# Side-chain changes in a minibinder against a redoxin

Target, a redoxin family protein from Burkholderiales: MNRRHALFGTVGLAGAGLGAWLAQRRHPAPAVEAPARPASAADAFWLSRFETLEGGELAARSLRGKPLLLNFWATWCAPCVRELPEIEQFLKSRPGWQGLGLAIDRKEAVQAFLGRLPLSLPLALGGVQGLELGRQLGNSQGGLPFSVVFDAGGQLFWRRLGALQSGELEAVAQALASGRPAPEAGKTGA

Starting minibinder, 66 residues: QSEEQRRRYERIARRIVERYGPDYDAFMRDVLEEQRREPTEEAATQFGVVAELVFRRYMRRERRRQ

Predicted structure:
């Protein structure tokens, strides 16, 4: 029983359908939402799916509802690796936050790395999709590390190209909690 | 980093992947060696990003041939 159309943005006077509808109109096909257009860089992230280290999939939307720290990294990126303990400590101290590390790396390399430095931070494989997503989020040169904070509503709140400075994530969390604008990246040490 | 440097990195990474094919461990070993020759961590990281993209492009071509 199906009928029809991602058609009109206007609510016409068209009637709701019955078995015969025909000369006039349409009625709703089952409420199938049109695919969401990416209206923002944040939406591109939230529509994404990533491979997990266990071979499954992580839908980004499963991380909605809390502030999210998204960190782009790789095992071959020395400054990325150096800041992981700070990221880990930040998230452990804030159970009201989500975290996700998107590795621009191969699964096996990340698995071997975790044998040397275990992390509680949720991880997924970003790949080429991850670099493109980073570009959409403002990382036009594709550099690492790259960090992004989304608020609980899923809106982009803050981003940081390059290694985090001491205290920077805490300042971001304080600004978010108090409803103030995000601090300028790279300025916490001054 | 200049576009010229990015293109040089791409050429280097392509030579490495041509040498080892789908063997990521061998590829990455040579990539890490090249990273140690870079004058800064920023340059080494840029090379790593380029190398990862080159390897993934190679793997996509290989899967299409299968």
């Amino acid at each position: 029983m199906n009928r029809r159309h991602a058609l009109f943005g206007t609510v016409g006077l068209a009637g709701a359908g019955l078995g015969a509808w025909l000369a006039q109109r349409r009625h709703p096909a089952p409420a199938v939402e049109a695919p969401a257009r990416p209206a923002s860089a944040a939406d591109a992230f939230w529509l994404s799916r990533f491979e997990t280290l266990e071979g499954g999939e992580l839908a980004a939307r499963s991380l909605r509802g809390k502030p999210l720290l998204l960190n782009f990294w790789a095992t071959w990126c020395a400054p990325c690796v150096r800041e992981l303990p700070e990221i880990e400590q930040f998230l452990k101290s804030r159970p009201g936050w989500q975290g996700l590390g998107l590795a621009i790396d191969r699964k096996e390399a990340v698995q071997a790395f975790l044998g040397r430095l275990p992390l509680s931070l949720p991880l997924a494989l970003g790949g080429v999709q991850g670099l493109e997503l980073g570009r959409q989020l403002g990382n036009s040169q594709g550099g690492l590390p790259f960090s992004v904070v989304f608020d609980a509503g899923g809106q982009l709140f803050w981003r940081r190209l390059g290694a985090l400075q001491s205290g920077e994530l805490e300042a971001v969390a304080q600004a978010l909690a108090s409803g103030r604008p995000a601090p300028e990246a790279g300025k916490t040490g001054a | 980093q200049s576009e010229e440097q990015r293109r040089r990195y791409e050429r280097i990474a392509r030579r490495i992947v041509e040498r080892y094919g789908p063997d990521y461990d061998a590829f990455m070993r040579d990539v890490l060696e090249e990273q140690r020759r870079e004058p800064t961590e920023e340059a080494a990281t840029q090379f790593g990003v380029v190398a990862e993209l080159v390897f993934r492009r190679y793997m996509r071509r290989e899967r299409r041939r299968q």

The site is a patch of loops and neighbouring helices. On the target, W76, I104, V128, L131 and L144 offer nonpolar surface, while R82, D105 and R106 supply charges. The binder meets them with its second and third helices.

All structures and outcomes are computed rather than measured, with shifts in binding judged by how a structure predictor scores each variant's interface.

## 1. F55->L

The binder's F55, on helix 3, rests against the target's R106. What happens with leucine there?

Prediction: The variant is inferior by the score, so the start remains the running best. It cannot be placed reliably on the target. A flat ring may suit arginine's planar guanidinium group better than a branched chain does.

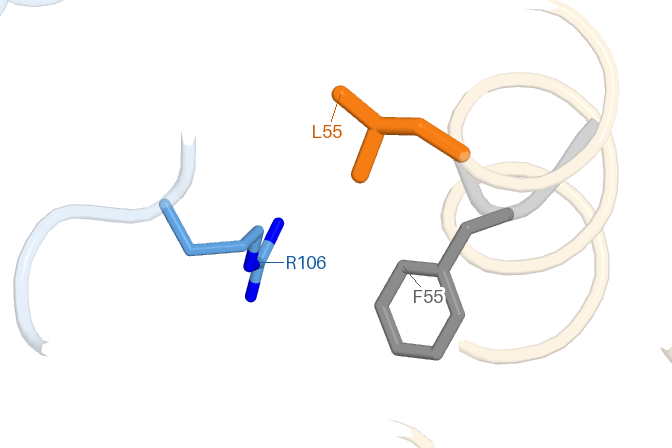
F55->L beside target R106, with the variant laid onto the earlier pose, the old side chain gray, the new one orange and the target blue. Dashes in these pictures mark polar contacts in a single prediction; the description keeps to bonds found in a majority of the models.

## 2. L32->R

On binder helix 2, L32 lies against the target's W76. How does arginine fare in its place?

Prediction: It outperforms the start in silico, and R32 is carried forward. The new side chain still touches W76 and adds a hydrogen bond to the target's T75. Its long stem probably stands in for leucine while its tip reaches a polar partner.

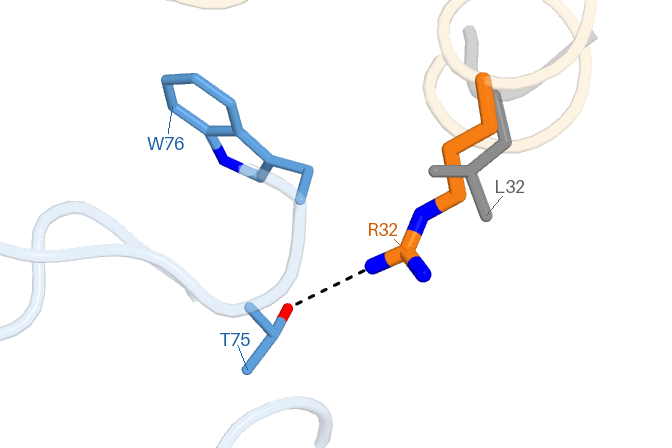
L32->R with target T75 and W76.

## 3. M28->V

One helical turn away, the binder's M28 also contacts the target's W76. What does a change to valine do?

Prediction: By the score, this design is far inferior to the running best, and M28 stays. No dependable binding arrangement emerges. Valine is shorter and less comfortable in a helix, so it may fail to reach the tryptophan as flexible methionine does.

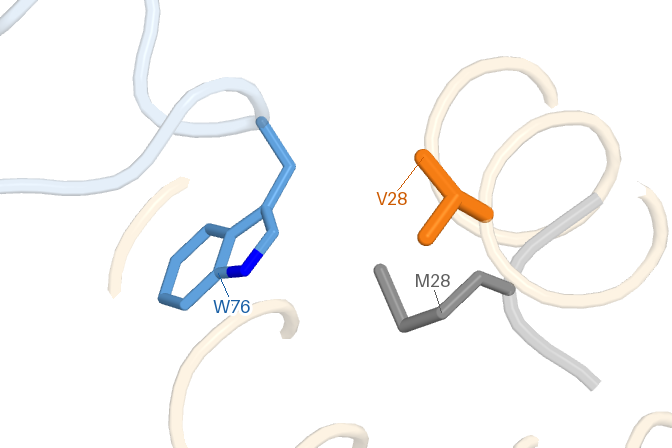
M28->V with target W76.

## 4. G48->F

G48, on binder helix 3, only grazes the target's W76. What if it becomes phenylalanine?

Prediction: The variant underperforms heavily in silico and is set aside. Its position on the target is uncertain. Glycine's lack of a side chain may let the helix approach closely, in which case a ring would get in the way.

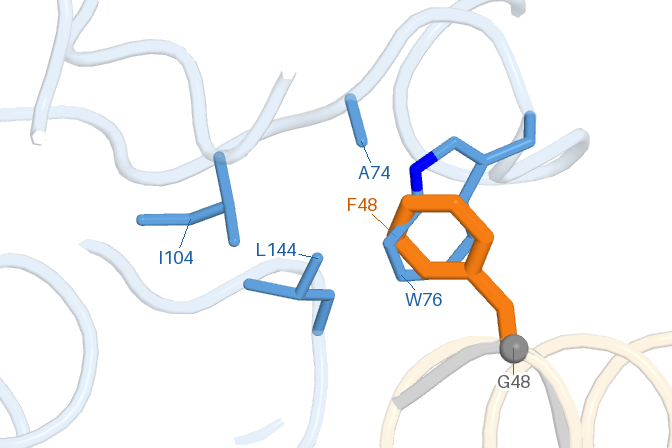
G48->F laid onto the earlier pose, with target A74, W76, I104 and L144.

## 5. E41->W

The binder's E41, on helix 3, forms a salt bridge with the target's R82. How does tryptophan compare?

Prediction: Tryptophan is much inferior by the score, so glutamate is retained. The modelled complex is too doubtful to show new contacts, but a neutral indole cannot form a salt bridge, and losing that pairing is a likely cost.

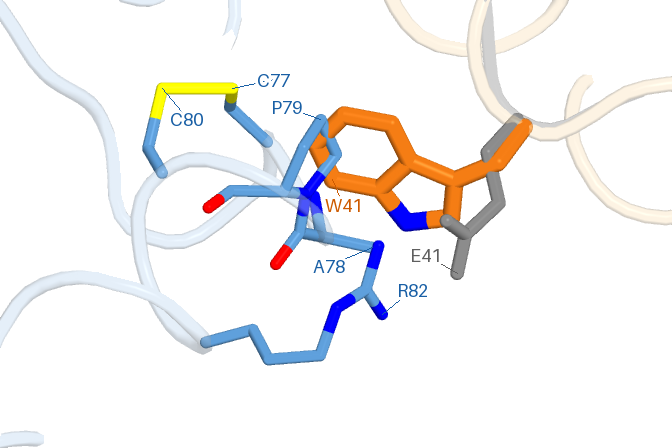
E41->W overlaid on the earlier pose, with target C77, A78, P79, C80 and R82.

## 6. G48->Y

What follows when tyrosine replaces the binder's G48, which lightly brushes the target's W76?

Prediction: In silico, the design underperforms the running best by a wide margin, and glycine stays. There is no trustworthy placement to inspect. Tyrosine's hydroxyl can form hydrogen bonds, but its ring presumably meets the same shortage of space as phenylalanine's.

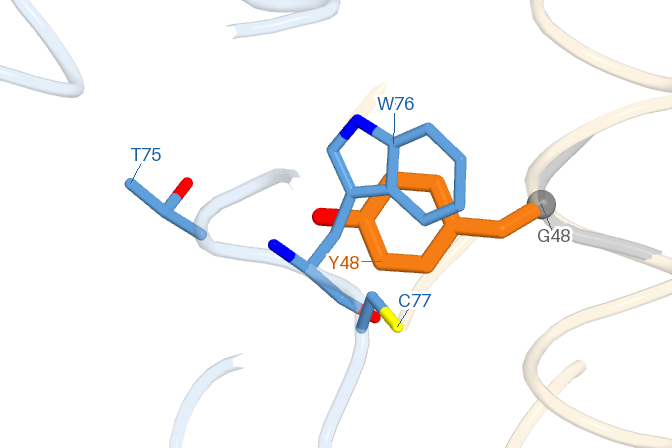
G48->Y laid onto the earlier pose, with target T75, W76 and C77.

## 7. R29->E

R29, on binder helix 2, has no lasting contact with the target. Does reversing its charge with glutamate matter?

Prediction: The two designs are about level by the score, and the running best keeps R29. E29 finds no steady partner either, which suggests that charge matters little at this spot outside the interface.

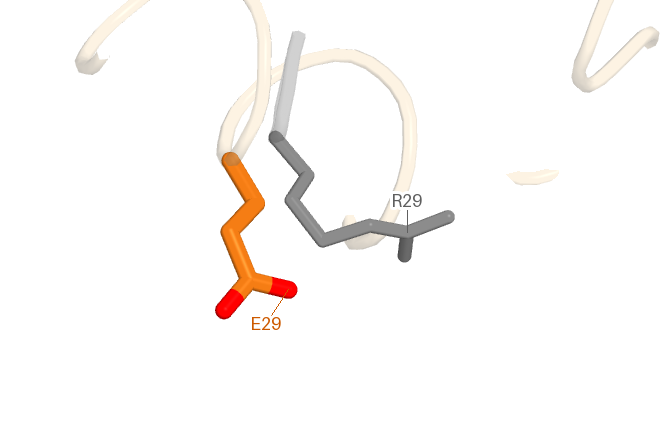
R29->E, with no target residue near enough to be drawn.

## 8. R56->E

The binder's R56, on helix 3, touches the target's G127 and V128 and hydrogen bonds to the G127 backbone. What does glutamate do here?

Prediction: This variant is far superior by the score and becomes the running best, carrying R32 and E56. Glutamate lies against V128 and gives up the hydrogen bond, so the contacts alone do not explain the gain. One possibility is that a negative charge is more welcome than a positive one near the target's R106.

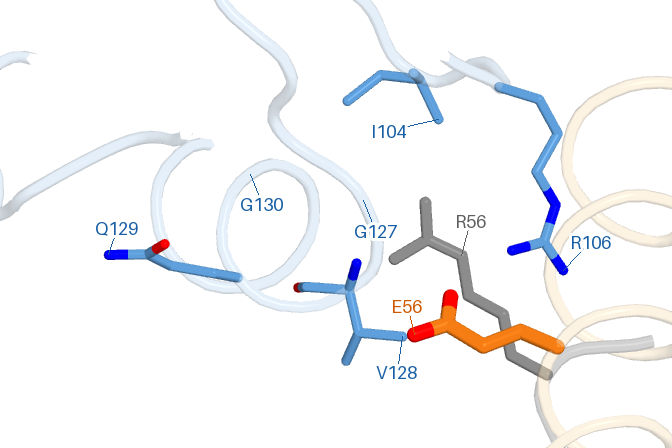
R56->E with target I104, R106, G127, V128, Q129 and G130.

## 9. F55->Q

The ring of the binder's F55 leans on the target's R106. How does polar glutamine perform instead?

Prediction: It underperforms greatly in silico, and F55 is kept. The binder has no well-defined position in this model. Although an amide can accept a hydrogen bond from arginine, it seems a poor substitute for a broad aromatic face.

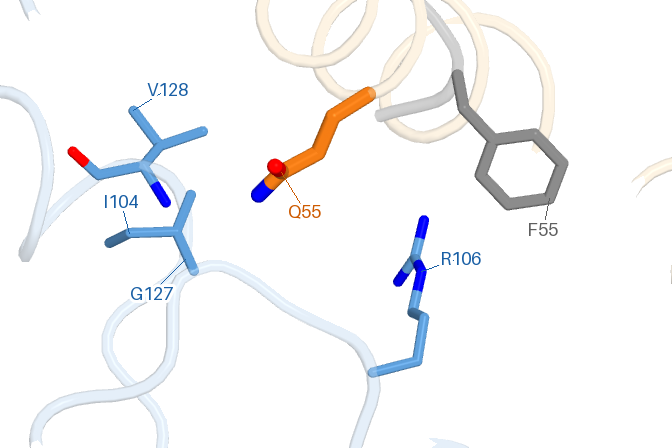
F55->Q overlaid on the earlier pose, with target I104, R106, G127 and V128.

## 10. E52->F

E52, on binder helix 3, touches and hydrogen bonds to the target's W76, and sits near the target's similarly charged D105. What is the effect of phenylalanine?

Prediction: The design strongly outperforms the running best in silico, so F52 joins R32 and E56. The ring nestles among the target's W76, I104, D105, G127 and V128. Elsewhere, binder Y24 gains contact with target A109, and binder L53 with target V128. Filling a largely nonpolar hollow and removing charge repulsion probably both help, though this trial cannot separate them.

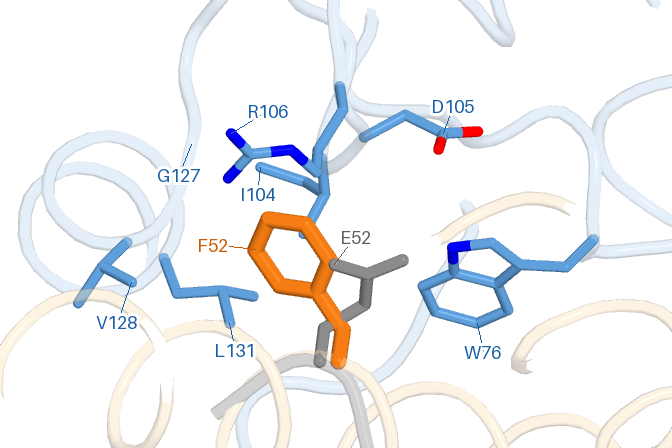
E52->F with target W76, I104, D105, R106, G127, V128 and L131.

## 11. Y24->E

The binder's Y24, on helix 2, hydrogen bonds to the target's D105 and lies against its R106 and A109. What comes of a change to glutamate?

Prediction: The result is inferior by the score, leaving Y24 in place. E24 still touches R106 and forms a salt bridge with it, but sits close to the target's acidic D105 and E108. Binder R32 also loses its hydrogen bond to target T75. Repulsion and lost hydrogen bonds apparently outweigh the new charge pair.

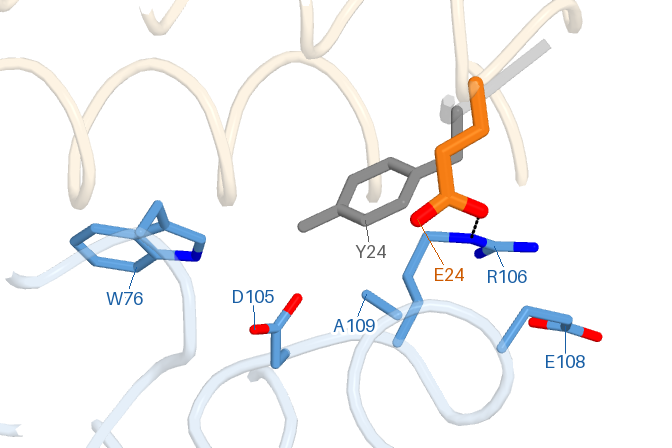
Y24->E with target W76, D105, R106, E108 and A109.

## 12. F52->I

The binder's F52 contacts the target's W76, I104, D105, G127 and V128. How does isoleucine, also nonpolar, compare?

Prediction: Isoleucine underperforms sharply in silico, and F52 remains. I52 reaches only W76, and a salt bridge that the running best now makes between binder E56 and target R106 disappears. Since both side chains are uncharged, phenylalanine's advantage here likely comes from its size and flat shape.

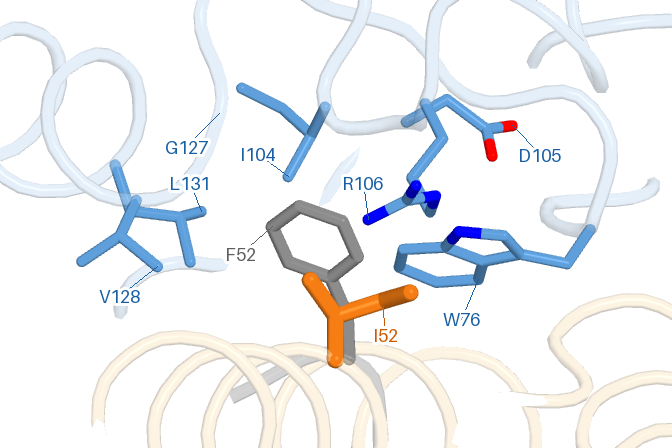
F52->I with target W76, I104, D105, R106, G127, V128 and L131.

## 13. G48->W

The binder's G48 makes only faint contact with the target's W76. What if it becomes a tryptophan itself?

Prediction: By the score the variant is greatly inferior, and it is dropped. W48 touches the target's W76, C77, A78 and P79, but the binder sits differently on the target. The indole probably finds room only by displacing the binder, so added local contact need not mean a better interface.

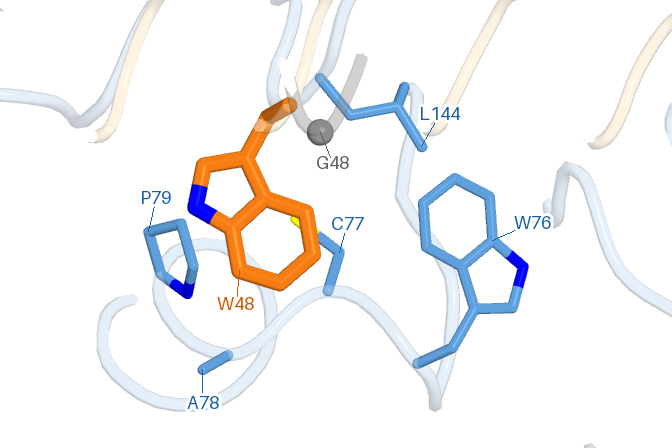
G48->W with the old binder laid onto the new pose, beside target W76, C77, A78, P79 and L144.

## 14. F55->E

The binder's F55 sits against the target's positively charged R106. What happens with negatively charged glutamate?

Prediction: The design underperforms severely in silico, so the running best is unchanged. The complex is too uncertain to establish any salt bridge. Taken with leucine and glutamine, this suggests that the position depends on an aromatic surface that opposite charge cannot replace.

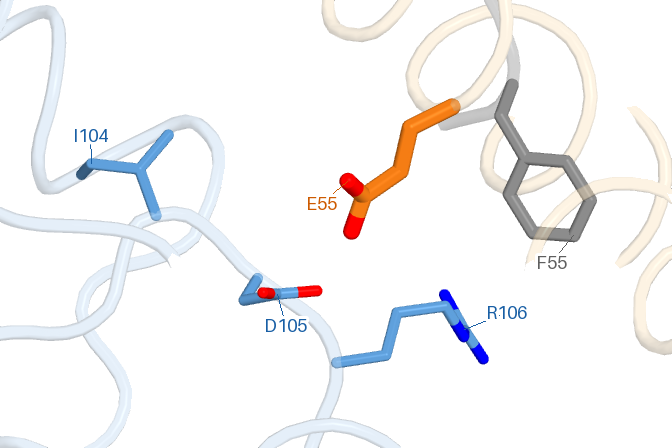
F55->E laid onto the earlier pose, with target I104, D105 and R106.

## 15. G48->E

How does flexible, charged glutamate fare in place of the binder's G48, which just skims the target's W76?

Prediction: It is inferior by the score and is not kept. E48 rests on W76, and binder Y24 gains a hydrogen bond to that residue. However, binder R32 loses its bond to target T75 and its contact with W76, and binder Q35 loses its bond to the W76 backbone. Even a flexible side chain seems to crowd this area, though at less cost than the rings.

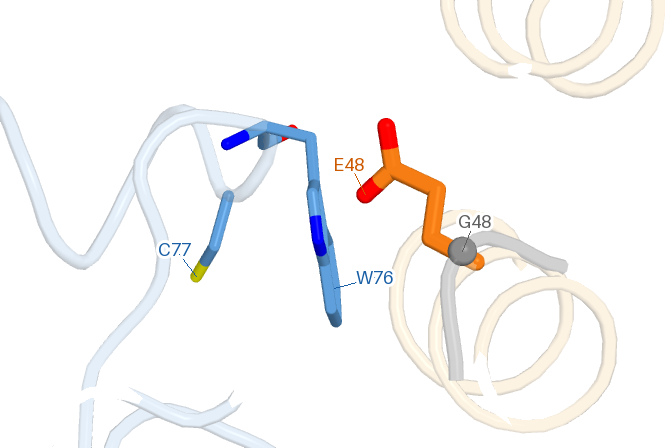
G48->E with target W76 and C77.

## What does this target want from a binder?

The best design overall combines L32->R, E52->F and R56->E, and is far superior to the start by the score, with a confidently predicted interface.

Final sequence: QSEEQRRRYERIARRIVERYGPDYDAFMRDVREEQRREPTEEAATQFGVVAFLVFERYMRRERRRQ

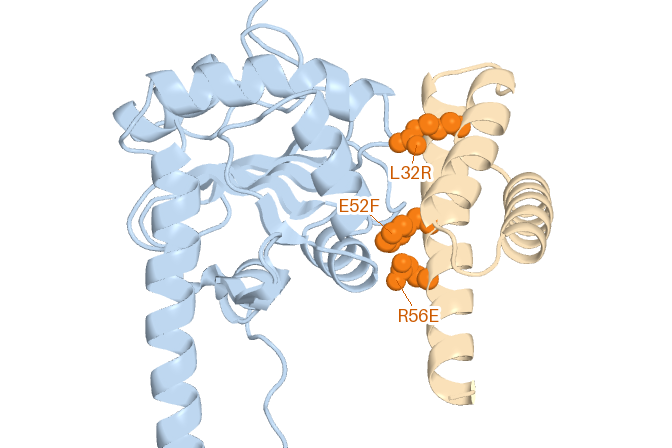
The whole final complex, with the target pale blue, the binder pale orange and the side chains that differ from the start as orange spheres.

The predictions favor a binder that surrounds the target's W76. Binder M28, V49 and F52 supply nonpolar contact, Q35 hydrogen bonds to its backbone, and R32 lies along it while bonding to target T75. Binder T45 and L53, neither varied here, extend the contact, T45 to target L144 and L53 to target V128 and L131.

They also favor aromatic rings at binder positions 24, 52 and 55: tyrosine bonding to target D105, phenylalanine spanning target W76, I104 and V128, and phenylalanine against target R106. Glutamate suits binder positions 41 and 56, which pair with target R82 and R106 in the final model.

In the binder, the predictions argue against shortening M28 to valine, trading E41 for a bulky neutral ring, replacing those aromatics with aliphatic or polar chains, and placing acids at 24 or 52 near target D105. Position 48 does best as glycine among the residues tried, probably because the target leaves little room there.